Single substitutions in a minibinder against a GINS subunit domain-containing protein

Target sequence: MPKEKQDKKEKSIDKLKVNYTKLQKKYSLPSFDDLNEEFSIEKVADHETEYLLREVRRMVAEKVFNYLRTVETLINPTNAPMFVFSIVKSLKENDKKTLTDIYKELAKNELELIKLDLKYSEEKEAEFIKKAYKVWEKNSKILLGIIDSVEKNWDAKSELSGKSYFG

Starting binder: GISEDQIELILFKGWLRARLNPNDPDRIRRFARDLQSDDVYARFRDDGRGIRHLYIRARDRGRDYDFYFEADRRRRELTFRADN

Modelled complex:
């Protein structure tokens, strides 16, 4: 990126951070860096907005929605690629129950997202962001644990098969 | 060369990253970079039209297998294709 365009982008992000920090203090929101790490909220700086927390909330909600769809596919991989089906078949019953619990918790907020899009409320957007971040922190760790377990069991299966494509 | 089970795990990890990181293509790019080995080539491309491409080539017993993920952020669609 040319130096002049990079400087302009950095200034826009700095303005975003300043404006967000004011709202963070007002509503006790997570820090900019914490949200940006998971949800790339710096992209809100690409355009001026009158409704800063709506745009931040939309970034958070998009990832939560994709997480929800991913968990749904892990529970019911009917139309997923064959490698997904193969790996999901190796899930333990307890992990399937945990995935179902994650799905239910993430799905609770769908109607609230519709309401937030219909009428802007800075306070309600802030409330959603705080709740979603807490739910995300908890459930992303749980999902990561399930994925780590799948990887470990999959490696053990490969070793026990007695077959290796590496000779 | 890498085993078919290892290829499937790599594809599963790629699928997860493509679905979970709609606004952070750098996570997918780092995944592709970290996959690079004598037996695996991977390349990520964001085409500027909202479609992201993850290409993986895996070598098994001297034969190359090509795998393609396309993630359409706007339509929230992820497609996968394998070439023999």
């Amino acid at each position: 990126m040319p130096k002049e365009k990079q400087d302009k982008k950095e200034k826009s992000i700095d303005k975003l951070k300043v404006n967000y920090t004011k709202l963070q203090k007002k509503y006790s929101l997570p820090s900019f860096d914490d949200l940006n790490e998971e949800f790339s909220i710096e992209k809100v700086a690409d355009h001026e907005t009158e409704y800063l927390l709506r745009e931040v909330r939309r970034m958070v909600a998009e990832k939560v929605f994709n997480y929800l769809r991913t968990v749904e596919t892990l529970i019911n991989p009917t139309n997923a690629p064959m490698f997904v089906f193969s790996i999901v078949k190796s899930l333990k019953e307890n992990d399937k129950k945990t995935l179902t619990d994650i799905y239910k918790e993430l799905a609770k907020n769908e109607l609230e997202l519709i309401k937030l899009d219909l009428k802007y409320s800075e306070e309600k957007e802030a409330e959603f962001i705080k709740k979603a971040y807490k739910v995300w922190e908890k459930n992303s760790k749980i999902l990561l644990g399930i994925i780590d377990s799948v990887e470990k069991n999959w490696d053990a299966k490969s070793e026990l098969s007695g077959k290796s494509y590496f000779g | 060369g890498i085993s078919e089970d290892q290829i499937e795990l790599i594809l599963f990890k790629g699928w997860l990253r493509a679905r979970l990181n709609p606004n952070d293509p750098d996570r997918i790019r780092r995944f592709a970079r970290d996959l690079q080995s004598d037996d695996v080539y991977a390349r990520f491309r964001d085409d500027g039209r909202g479609i992201r491409h993850l290409y993986i080539r895996a070598r098994d017993r001297g034969r190359d297998y090509d795998f393609y993920f396309e993630a359409d952020r706007r339509r929230r669609e992820l497609t996968f294709r394998a070439d023999n």

The 84-residue binder lays its first helix across a largely helical site. Binder F12 and W15 meet a hydrophobic patch that includes target L74, F83 and V84. The helix begins near target W154 and ends near target R69 and T70. All structures and changes in binding described here are predictions, and none has been measured. Each variant makes one substitution in the incumbent, the best design so far.

P22A replaces a loop proline that rests against target E62. This variant is predicted to be a stronger binder than the starting design and becomes the incumbent. A22 only grazes target N66, but its neighbours shift. Binder R19 gains a hydrogen bond to target T73, while binder N23 trades target M59 and E62 for a backbone hydrogen bond to target K43. Removing the rigid proline may let the loop settle more favourably.

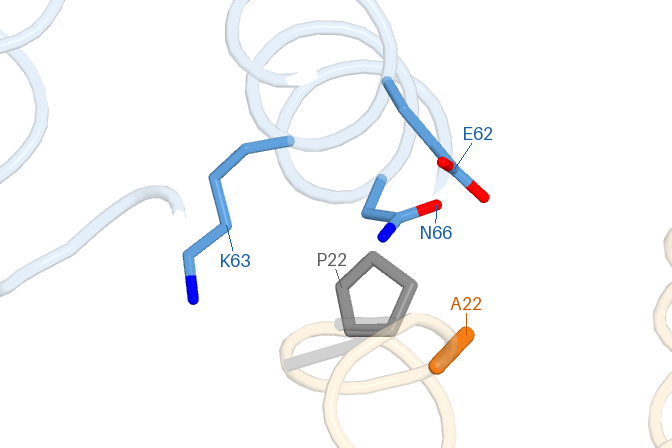
P22A near target E62, K63 and N66, with the old side chain gray, the new one orange and target residues blue. Throughout, dashed lines are the polar contacts of just the one model drawn; some don't hold up in repeat predictions, and the text doesn't count them.

R43E reverses a charge on the binder's first strand, where the arginine has no lasting target contact. The model has it greatly weakening the interaction. E43 also stays clear of the target, and binder N21 gains a hydrogen bond to target K63. These contacts do not explain the loss.

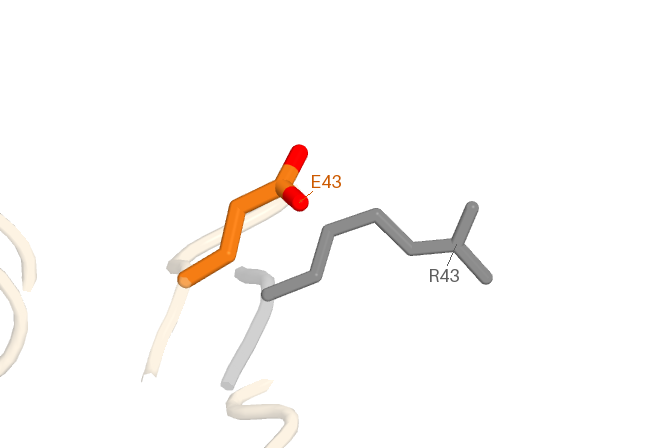
R43E, with no target residue near enough to show.

N21Q lengthens an amide that brushes target K63 from the end of the first helix. Predicted affinity declines sharply. Q21 finds no stable partner, binder R19 loses its hydrogen bonds to target T73 and the R69 backbone, and binder N23 loses its bond to target K43. The longer side chain seems to unsettle this polar cluster.

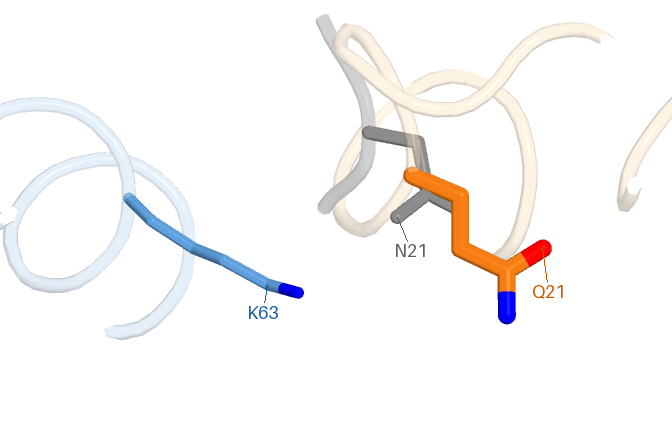
N21Q beside target K63.

S3Q enlarges a serine near the binder's N-terminus that lightly touches target S158. The variant is expected to bind less strongly. Q3 lies against target K163, a contact that may not repay the cost of confining a long, flexible side chain.

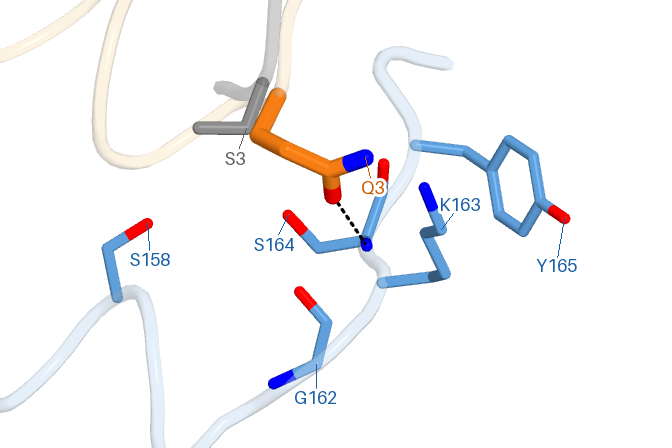
S3Q with target S158, K163 and Y165.

F12L removes the aromatic ring nestled against target L74, V84 and I87. This variant is modelled as a far weaker binder than the incumbent. It cannot be placed reliably on the target, so its contacts are unknown. Leucine is hydrophobic too, but plausibly lacks the size and flat shape to fill this patch.

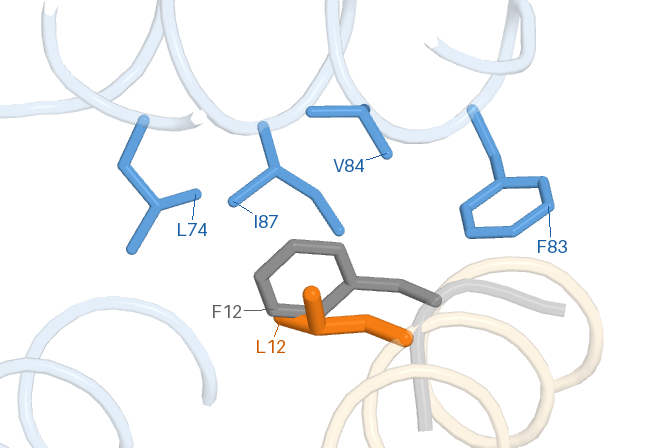
F12L among target L74, F83, V84 and I87.

F12H puts a smaller, polar ring in place of the same phenylalanine. It greatly weakens the predicted interaction, and again no trustworthy binding arrangement emerges. Together, the two substitutions suggest that the patch needs a ring that is both large and nonpolar.

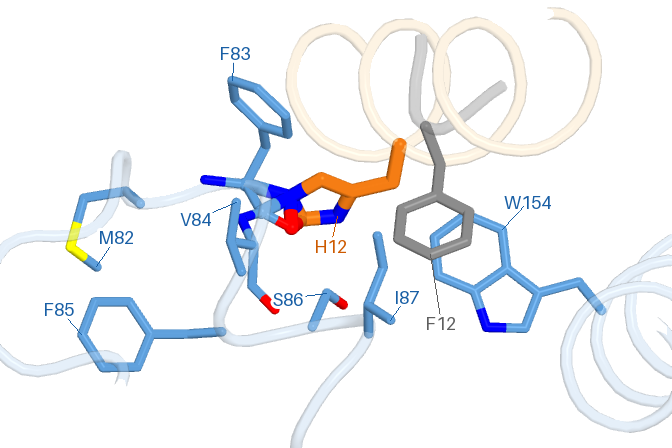
F12H with target F83, V84, I87 and W154.

R61L exchanges a loop arginine that just reaches target Y165 for a hydrophobic residue. Computed affinity shows no real departure from the incumbent, which stays. L61 makes no persistent target contact, so the arginine's glancing one probably contributes little.

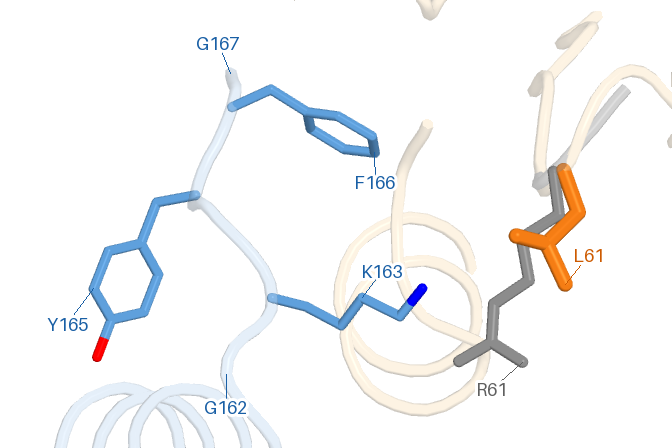
R61L near target K163, Y165 and F166.

E8R reverses the charge of a first-helix glutamate lying against target F83 and W154. The variant is expected to bind much less strongly. R8 keeps both partners and adds target Y165 and F166, while binder N21 bonds to target K63. The extra contact does not help, perhaps because an acid better suits a region containing target K163.

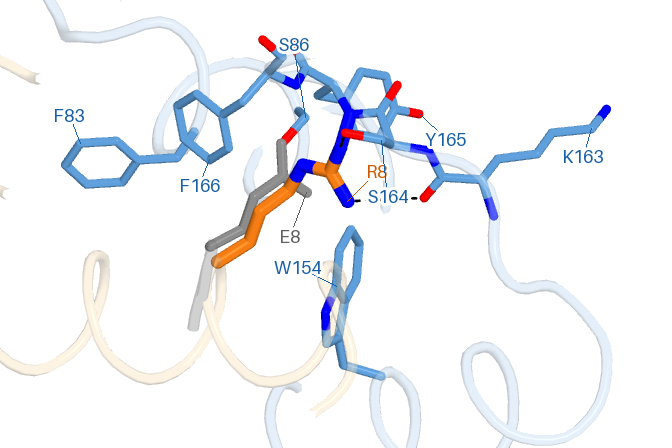
E8R among target F83, W154, K163, Y165 and F166.

Q6V replaces a first-helix glutamine that hydrogen bonds to target D155 and touches target S158. This variant is predicted to be a far weaker binder. V6 and binder I2 now meet target Y165, but binder R19 loses its bonds to target R69 and T73, and binder R27 its salt bridge to target E38. Valine cannot hydrogen bond through its side chain and is poorly suited to helices, so it may shift the whole helix.

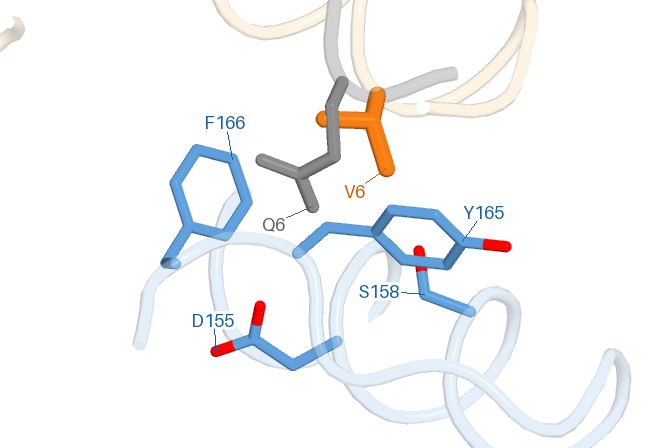
Q6V with target D155, S158 and Y165.

F80I changes a phenylalanine on the binder's fourth strand that leans on target P81 and F83. The modelled interaction weakens greatly. I80 retains only P81, and binder R76 loses touch with target F65. Isoleucine apparently cannot span both target rings as phenylalanine does.

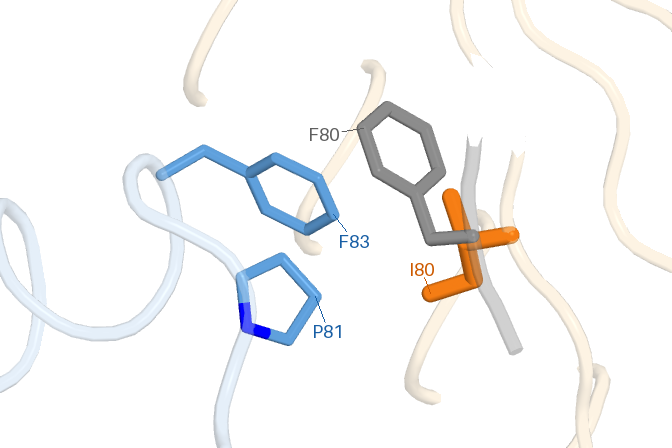
F80I beside target P81 and F83.

E8L places a hydrophobic residue where the glutamate meets target F83 and W154. Predicted affinity declines steeply. L8 keeps these partners and adds target Y165 and F166. Binder E4, I7 and Y65 also reach F166, while binder R19 loses its bond to target T73. Both arginine and leucine thus add aromatic contacts yet fare worse, suggesting that the carboxylate itself matters.

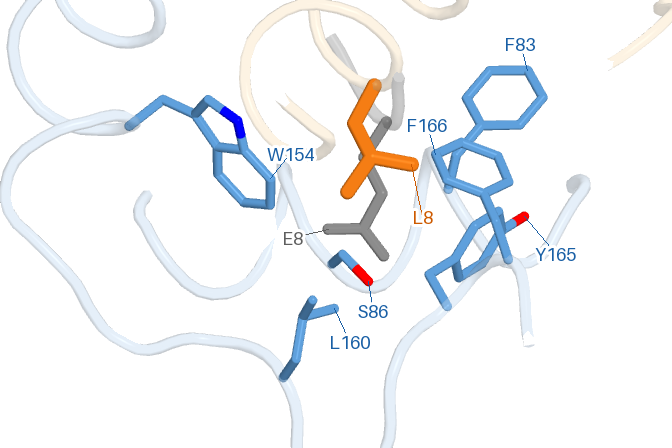
E8L among target F83, W154, Y165 and F166.

R19P replaces the arginine that hydrogen bonds to target T73 and the R69 backbone. The variant is expected to bind far less strongly, and its position on the target is uncertain. Proline cannot make those bonds and tends to break helices, either of which could be responsible.

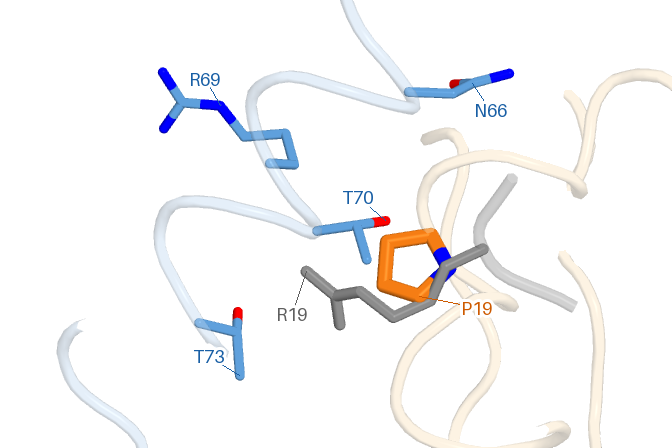
R19P laid onto the incumbent's pose, near target N66, R69, T70 and T73.

I2L swaps isomers in the N-terminal loop, where the isoleucine has no regular target contact. This variant is predicted to be a stronger binder and becomes the incumbent, carrying P22A with it. L2 has no regular contact either, so the interface offers no explanation.

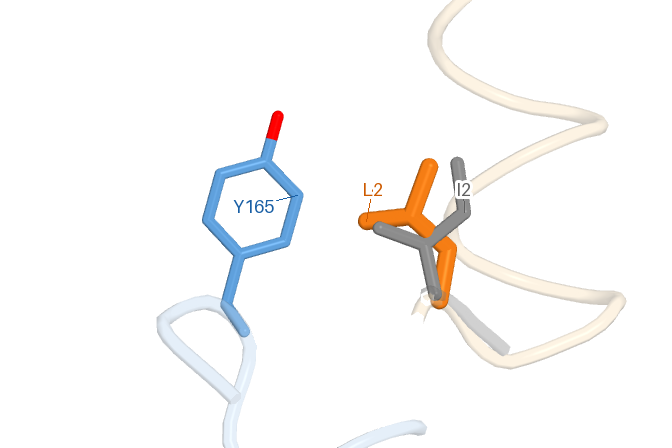
I2L near target Y165.

S3E puts an acid in place of the serine, which in the current incumbent rests against target K163. It greatly weakens the computed interaction. Despite the nearby lysine, E3 holds no stable contact. Binder D5 loses its salt bridge to target K157, and the hydrogen bond from binder R19 moves from target T73 to T70. With glutamine also unfavourable, this position seems to prefer a short side chain.

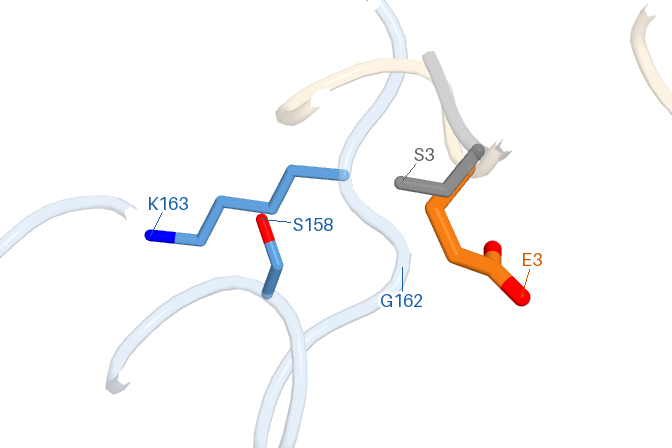
S3E near target S158, G162 and K163.

D5N neutralises a first-helix aspartate that touches target W154 and K157, with a backbone hydrogen bond to the former and a salt bridge to the latter. Predicted affinity improves, and D5N joins P22A and I2L in the incumbent. N5 keeps the backbone bond and also hydrogen bonds to the backbone of target W154, D155 and K157. Binder Q6 engages target D155, and binder E4 reaches target F166. Unlike a carboxylate, an amide can donate to backbone carbonyls, which likely outweighs the lost salt bridge.

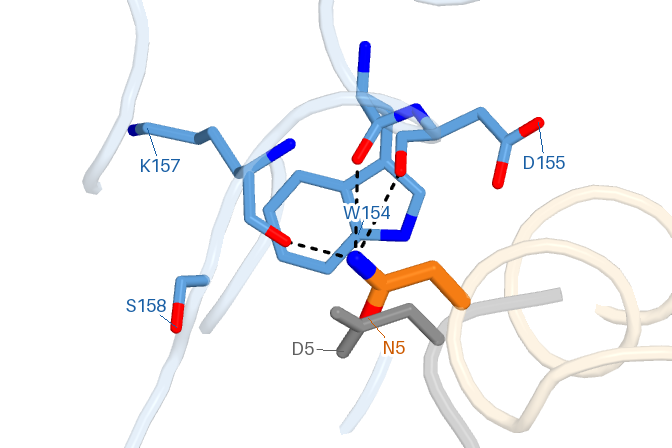
D5N with target W154, D155, K157 and S158.

I7V trims a carbon from a first-helix isoleucine that touches target F166. The variant is expected to bind much less strongly. V7 no longer holds that contact, binder E4 also loses F166, binder N5 loses its bond to target K157, and binder Q6 sits less snugly against target D155. Isoleucine's extra reach may steady this whole corner of the site.

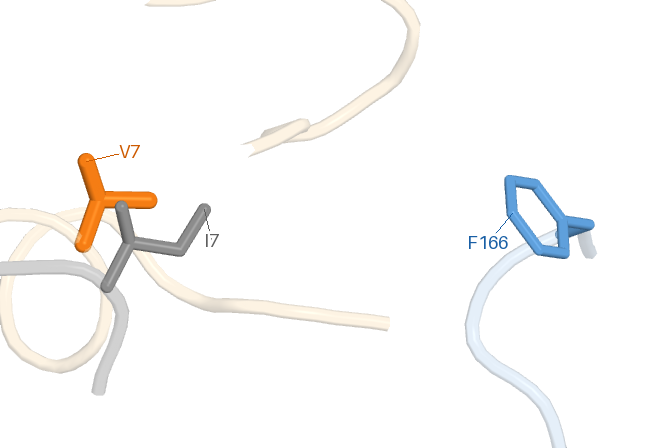
I7V beside target F166.

The best design overall carries I2L, D5N and P22A. It is predicted to bind far more strongly than the starting design, with a confidently modelled interface.

Final binder: GLSENQIELILFKGWLRARLNANDPDRIRRFARDLQSDDVYARFRDDGRGIRHLYIRARDRGRDYDFYFEADRRRRELTFRADN

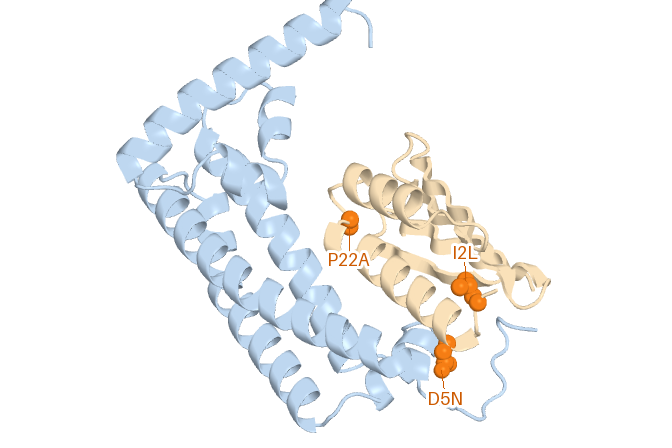
The final complex, with the target pale blue, the binder pale orange and the substituted side chains as orange spheres.

The predictions favour a large aromatic core. Binder F12 fits against target L74, V84, I87 and V150, and binder F80 covers target P81 and F83. The smaller replacements tried at both positions are costly. Binder W15 shares this surface, though it is never varied.

Near the start of the helix, they favour a small serine at binder position 3, amides at 5 and 6 for hydrogen bonding around target D155, and isoleucine at 7 to reach target F166. Position 8 does best with glutamate, which in the final model forms a salt bridge with target K163 and a hydrogen bond with target Y165. At the other end, they favour R19 for its bonds to target R69 and T73, the shorter amide at 21, and alanine over proline at 22. Leucine at 2 and arginine at 43 are preferred for reasons the contacts leave open.

On these predictions, the changes to avoid are shrinking the hydrophobic anchors, lengthening positions 3 or 21, putting proline at 19, and giving up the polar groups at 6 or 8 for more contact with the target's aromatic rings.